The target is a response regulator from Methanospirillum sp., possibly a single domain of the full protein. Its binding site spans two helices, a strand and the adjoining loops, and mixes exposed hydrophobic side chains with polar and acidic ones.

Target sequence: MIRILVVDDLEALLDVVKYILESNPDFEVDTAPSVDEALVLLEKHKYDIIISDYYMPEENGLEFLKQVRSMNLSIPFVIQTGHGDEITALEALQGGADFFLEKGSEGPLQYLAFTQIINLLVS

The starting binder is a helical miniprotein of 83 residues: SEYVKFFRNQLRIIKDIFDKITSIRDLQNAKKQLRISKRLLENILEEMDDEDDEEEREELEELKEEFQEVYEEIDREIERRQQ

Structure prediction before any mutation:
């Protein structure tokens, strides 16, 4: 059982991602619409991987990564960047994200890539 | 195809930021991004049926080699800076 935390302020997207990812019976997905709610979940559960959007109000995904690392958690951390967003990709790389990927592809194929990314990073 | 679009965009971003990377640590992180992307690509290729989209398969194989080439270019840059 792989426990996944997905963080994104677009709550409708979280519902879709959870539904698609949990079609894999080995995956258990929790979602959070903000860094604050994600941190509450991290206090309650151990996660095998975190997938976080970069652009969120109040605290972004890089600030979230720094907080996770300050808790001495080396959980695989994936940051989703905006389309063509070289600056955010550079910041994610410099901040020590385990992987970054461009957000904005549509459809189930993007979320199938998540399944493969999760399996690669958690193994 | 969506896979071809995904991987081509990923490679383009890394190539575009390569000139902006200033530390060996960040160069090694970029190599890690490329290695993960290549392994992801390899896994997808293994799951594809030979009879399905042959053009897509060929494009993904070419991208796999492109990821390796950029990885090696970054590796040479790291070696150059350590000398």

The binder's first helix lies against the target's Phe100, Leu101 and Glu102, reaching Leu109 at one end and Glu86 and Leu90 at the other. Its second helix runs from the target's Leu93 and Gln94 across Phe99 to Gln116 and Leu120. All structures and binding effects here come from computation, not measurement. Each design edits the running best, which at first is the starting binder.

Once R25N is in the sequence, predicted affinity is about the same. Arg25, in the binder's second helix, hydrogen-bonds to the backbone of target Gln94, while the shorter asparagine makes no lasting contact. Binder Asp26 gains a hydrogen bond to Gln94, which may offset the loss. The edit is not kept.

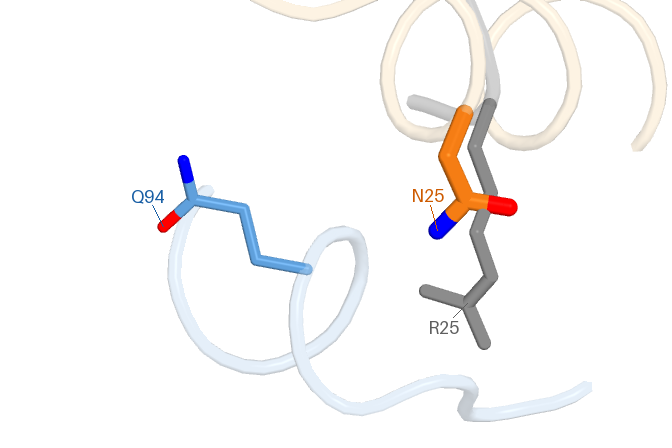
R25N beside target Gln94, with the old side chain in gray, the new one in orange and the target in blue. These views use one predicted model apiece and draw its polar contacts as dashes; the text goes by what most predictions agree on, which may be fewer bonds.

N29R is predicted to improve affinity for the target. Asn29, in the binder's second helix, rests against target Leu93 and hydrogen-bonds to its backbone. Arginine keeps both contacts, adds a bond to the backbone of target Gln94 and lies against Gly96. Its length and multiple donors probably suit the exposed carbonyls where this target helix ends. Although binder Gln33 and Leu40 lose contacts with target Asp98 and Ile117, respectively, this becomes the running best.

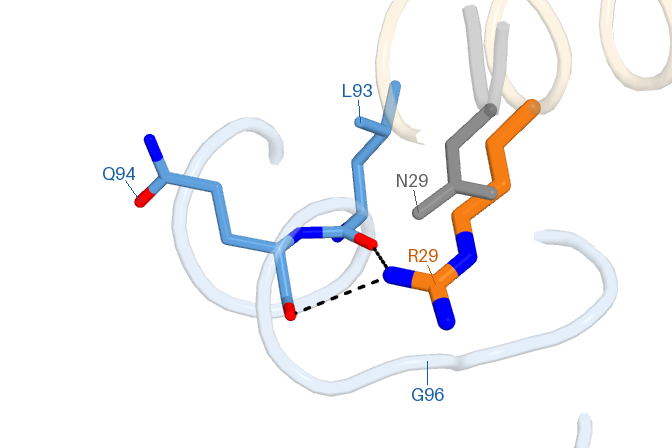
N29R with target Leu93, Gln94 and Gly96.

E2T/Q10K is expected to leave the binder about as potent as the running best. Both positions lie in the binder's first helix, where residue 2 only grazes the target either way. Binder Gln10 hydrogen-bonds to the backbone of target Phe100 and Glu102; lysine keeps the first bond and trades the second for packing against Phe99 and Phe100. Nearby, binder Lys5 gains a salt bridge to target Glu106, but packing on Leu109 is lost. The changes may cancel, and neither edit is kept.

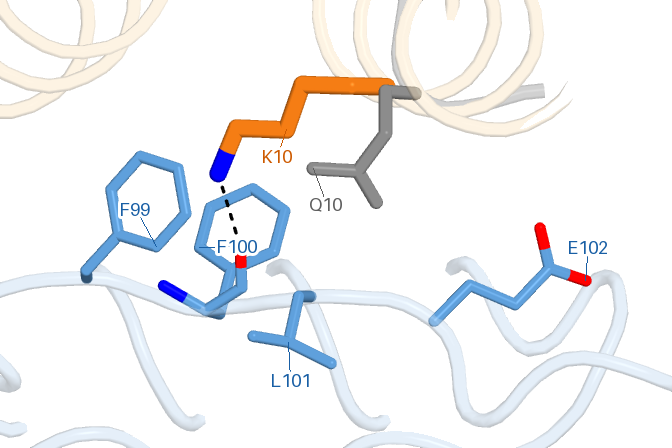
Q10K along the target's strand from Phe99 to Glu102.

With F6Y/I44V, the modelled binder holds the target much as the running best does. Tyrosine at binder position 6 covers target Leu101 and Leu109 as phenylalanine does, suggesting that the shared ring does the work. In the second helix, binder Ile44 only brushes target Leu109, so little is lost when the smaller valine falls out of contact. Both edits are dropped.

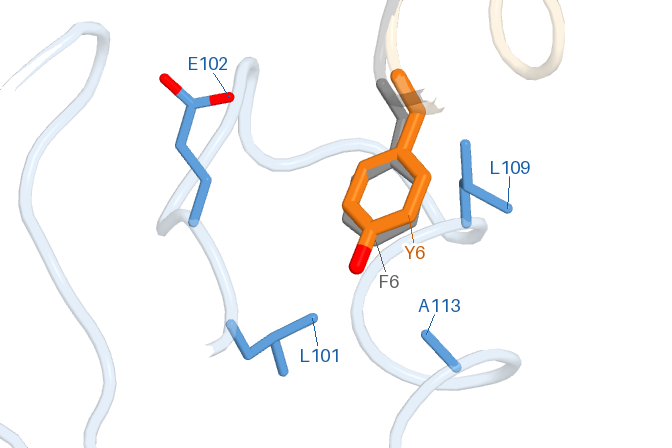
F6Y with target Leu101, Glu102, Leu109 and Ala113.

Once Y3K/I44M is in place, computed affinity is higher. Lysine at binder position 3 preserves the tyrosine's contact with target Leu109, while Met44 settles against that same leucine, which isoleucine hardly reaches. Elsewhere, binder Leu40 shifts from target Ala113 to Ile117, and binder Asn43 lets go of target Gln116. Methionine's long, flexible side chain is a plausible source of the gain, but neither edit is tested alone. Both join the running best.

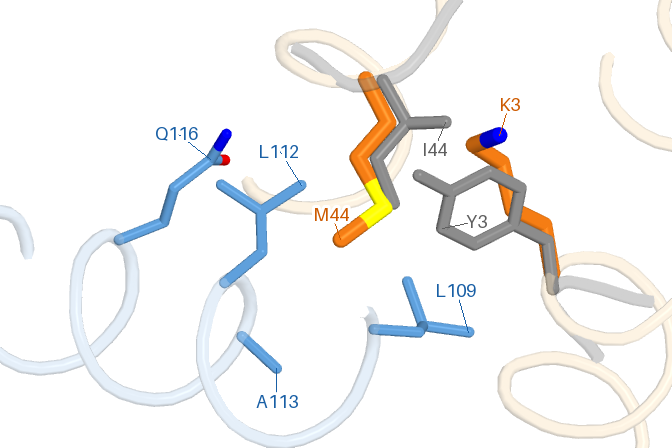
I44M and Y3K with target Leu109, Leu112, Ala113 and Gln116.

Q33H is predicted to weaken affinity for the target. Gln33, in the binder's second helix, sits against target Phe99 and Phe100 and hydrogen-bonds to the Phe100 backbone. Histidine does the same, and binder Asn43 even regains its bond to target Gln116, so the contacts do not explain the loss. Glutamine stays.

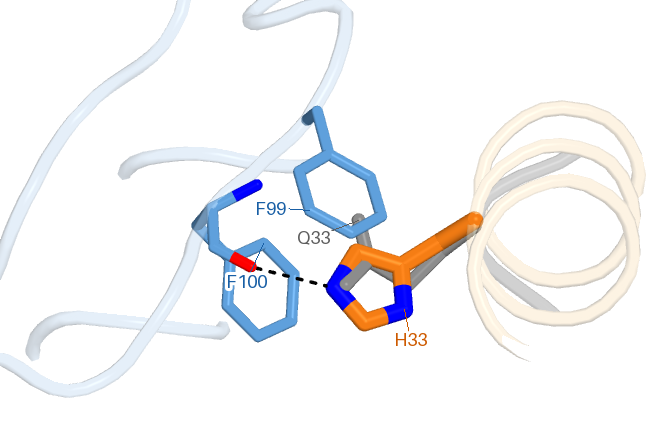
Q33H with target Phe99 and Phe100.

Q82A leaves the binder's expected potency level with the running best. The position is at the end of the binder's third helix, where neither glutamine nor alanine has a steady contact with the target. The edit is not kept.

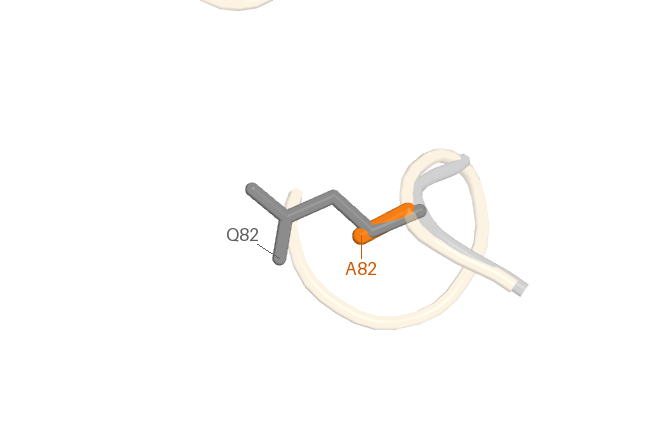
Q82A, with no target residue near enough to draw.

With I21F, the binder is modelled to hold the target about as tightly as before. Ile21, in a binder loop, only skims target Leu90 and Leu93, and the larger phenylalanine packs against both. However, binder Lys20 loses its salt bridge to target Glu86, and binder Gln10 its bond to the backbone of target Glu102. Better local packing may thus be paid for elsewhere. Isoleucine stays.

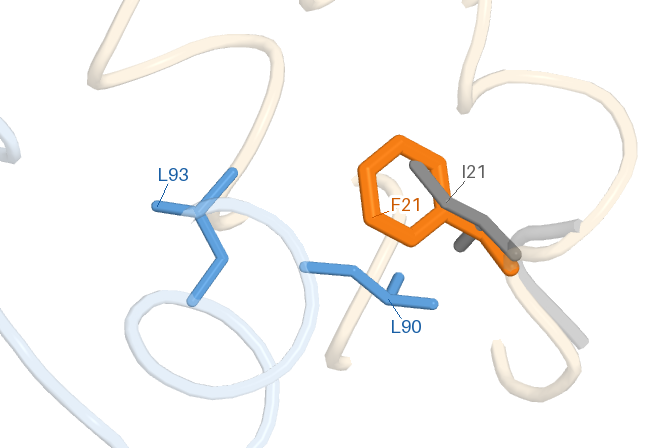
I21F with target Leu90 and Leu93.

Once I21V/R39K is introduced, predicted affinity is essentially unchanged. Valine at binder position 21 remains at the margin of the site, and lysine at position 39 leans on target Leu120 as arginine does, probably through the hydrocarbon stem that both possess. Neither edit is carried forward.

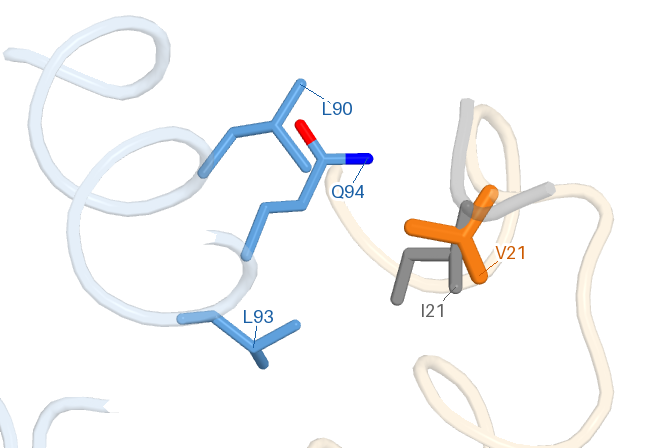
I21V with target Leu90, Leu93 and Gln94.

I17V/I36F weakens computed affinity for the target. In the first helix, binder Ile17 touches target Glu86 and Leu90, whereas valine touches Ala89 and Leu90. In the second, phenylalanine at binder position 36 keeps target Phe99 and adds Leu121, while binder Asp26 and Arg29 lose their packing on target Gln94 and Gly96. The ring may nudge the helix, or the valine may fill its space less well; the pair cannot separate these causes. Both edits are discarded.

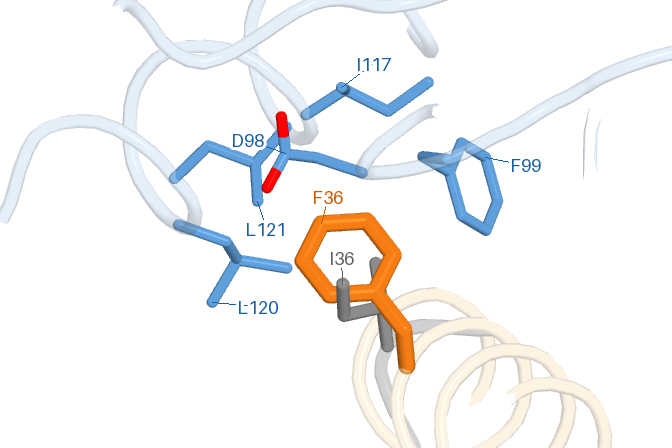
I36F with target Asp98, Phe99, Ile117, Leu120 and Leu121.

L40Y is expected to make the binder less potent than the running best. Leu40, in the binder's second helix, lies against target Gln116 and Ile117, while tyrosine meets Ala113 and Gln116. Binder Gln10, Lys20 and Asp26 also lose contacts. One possible cost is that the tyrosine hydroxyl enters a largely nonpolar patch without a hydrogen-bond partner. The edit is not kept.

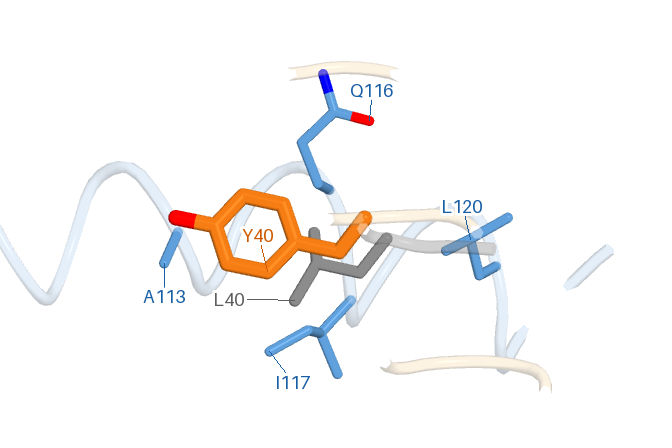
L40Y with target Ala113, Gln116, Ile117 and Leu120.

With L40F, the binder is predicted to bind the target more tightly. Phenylalanine gives up target Ile117 but covers Leu112, Ala113 and Gln116, and binder Asn43 hydrogen-bonds to target Gln116 again. Binder Gln10 and Lys20 lose polar contacts here too, so those losses are unlikely to explain the tyrosine result. Because the two rings differ only by a hydroxyl, this patch seems to welcome aromatic bulk provided it is nonpolar. This design becomes the running best.

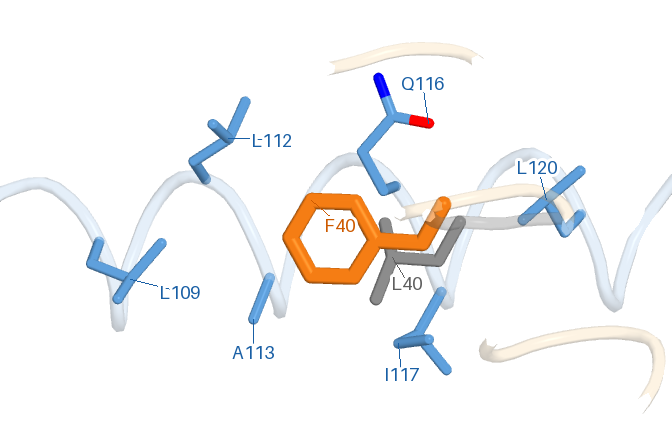
L40F with target Leu112, Ala113, Gln116 and their neighbours.

Once N9S/D16N is in the first helix, modelled affinity is higher. Binder Asn9 has only fleeting contact with target His83 and Glu102, whereas serine hydrogen-bonds to Glu102. Binder Asp16 holds a negative charge close to target Glu86; asparagine keeps a similar shape, removes the charge and donates a hydrogen bond to that glutamate. Binder Ile13 also comes to rest on target Glu86. Neutral donors appear to suit this acidic edge, though each edit's share is unknown. Both are carried forward.

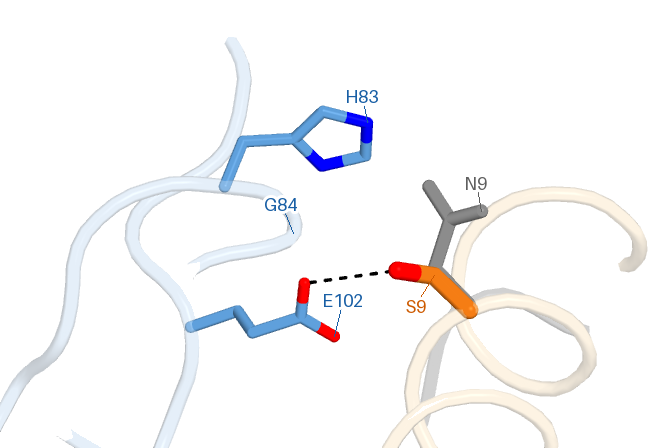
N9S with target His83, Gly84 and Glu102.

R81L leaves predicted affinity about where it is. Neither arginine nor leucine engages the target from this spot in the binder's third helix. Binder Arg29 recovers a hydrogen bond to the backbone of target Gln94, without evident benefit, and the edit is dropped.

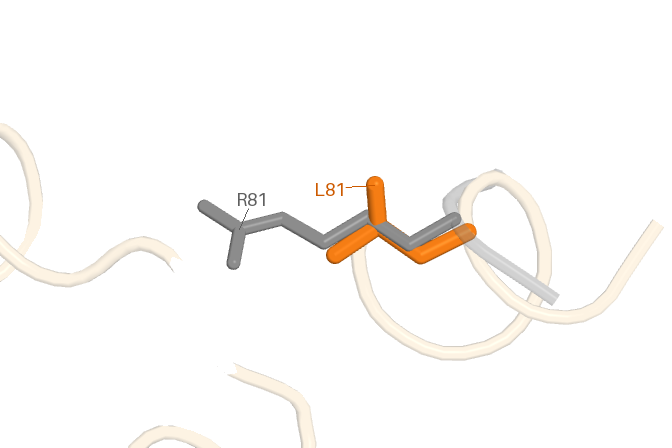
R81L, with no target residue close enough to show.

K20G is expected to leave the binder roughly as potent as the running best. Lys20, late in the binder's first helix, now rests on target Leu90 without its earlier salt bridge. Glycine gives up that packing and only grazes target Gln94, which suggests that the lysine contributes little here. The running best is unchanged.

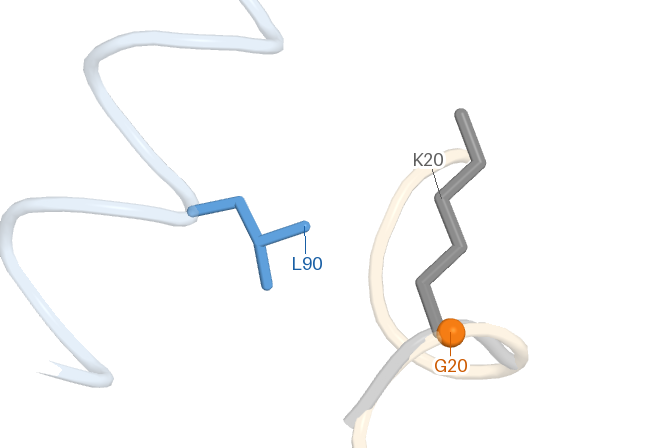
K20G beside target Leu90.

With I36V, computed binding is much like that of the running best. Binder Ile36 touches target Phe99, Leu120 and Leu121. Valine, similarly branched but one carbon smaller, retains the first two, so the Leu121 contact seems dispensable. Isoleucine stays.

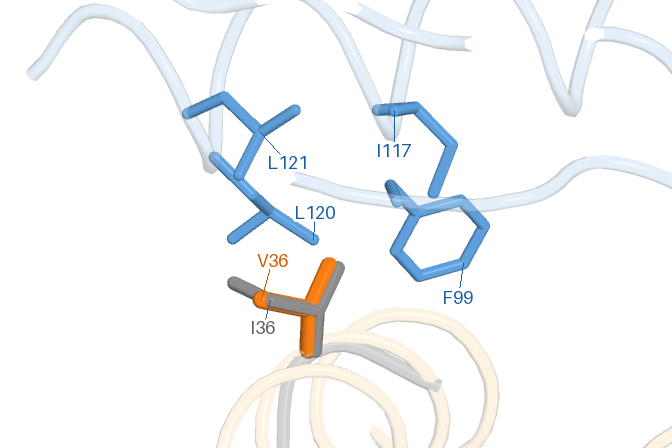
I36V with target Phe99, Ile117, Leu120 and Leu121.

Once I21L/Q33H is in the sequence, predicted affinity is about the same. Leucine in the binder's loop packs against target Leu90 and Leu93, where isoleucine only brushes Leu90. Binder His33 stays against target Phe99 and Phe100 but lacks glutamine's backbone hydrogen bond, while binder Gln10 regains bonds to the backbone of target Phe100 and Glu102. These gains may offset the cost seen with Q33H alone, although the surrounding sequence has also changed since then. Neither edit is kept.

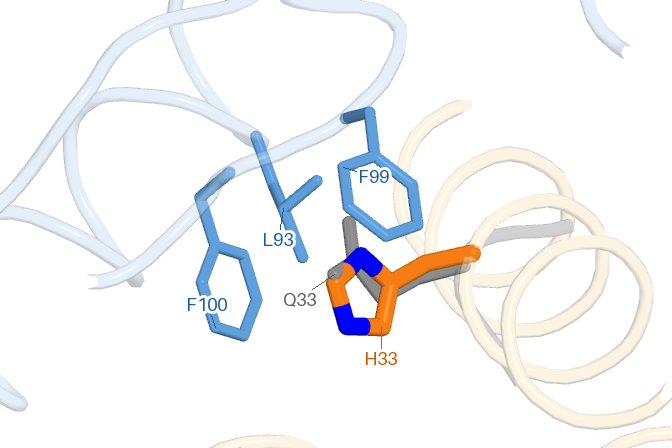
Q33H with target Leu93, Phe99 and Phe100.

The best design overall carries Y3K/N9S/D16N/N29R/L40F/I44M. It is predicted to bind far better than the starting binder, and its interface is modelled with confidence.

Its sequence is: SEKVKFFRSQLRIIKNIFDKITSIRDLQRAKKQLRISKRFLENMLEEMDDEDDEEEREELEELKEEFQEVYEEIDREIERRQQ

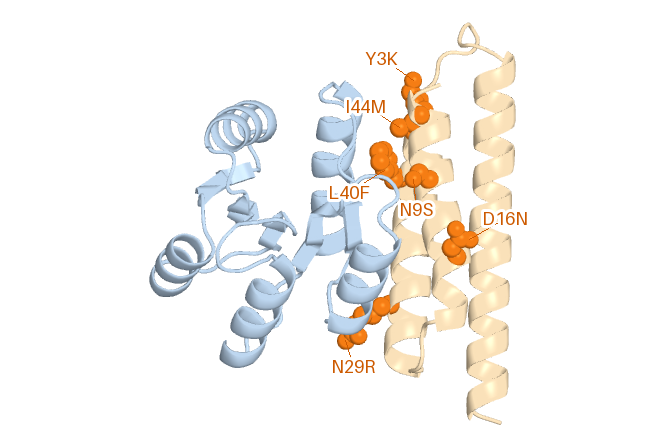
The final complex, with the target in pale blue, the binder in pale orange and the side chains that differ from the start as orange spheres.

The predictions favor a binder that covers this target's hydrophobic surface with two helices. On the first, binder Phe6 covers target Leu101 and Leu109, binder Ile13 and Ile14 cover target Phe100, and binder Ile17 meets target Ala89 and Leu90. On the second, they favor a branched aliphatic residue at position 36 against target Phe99, and a nonpolar ring at position 40 against target Leu112, Ala113 and Gln116. Binder Lys3 and Met44 are favored as a pair, although neither holds a steady contact in the final model.

Around that core, the predictions favor hydrogen-bond donors: arginine at binder position 29 for the backbone of target Leu93, glutamine at 33 for the backbone of target Phe100, and serine at 9 together with asparagine at 16 for target Glu102 and Glu86. They disfavor tyrosine at binder position 40, histidine alone at 33, the I17V/I36F pair and, probably, a negative charge facing target Glu86. Extra bulk at binder position 21 and the edits near the end of the third helix bring no predicted gain.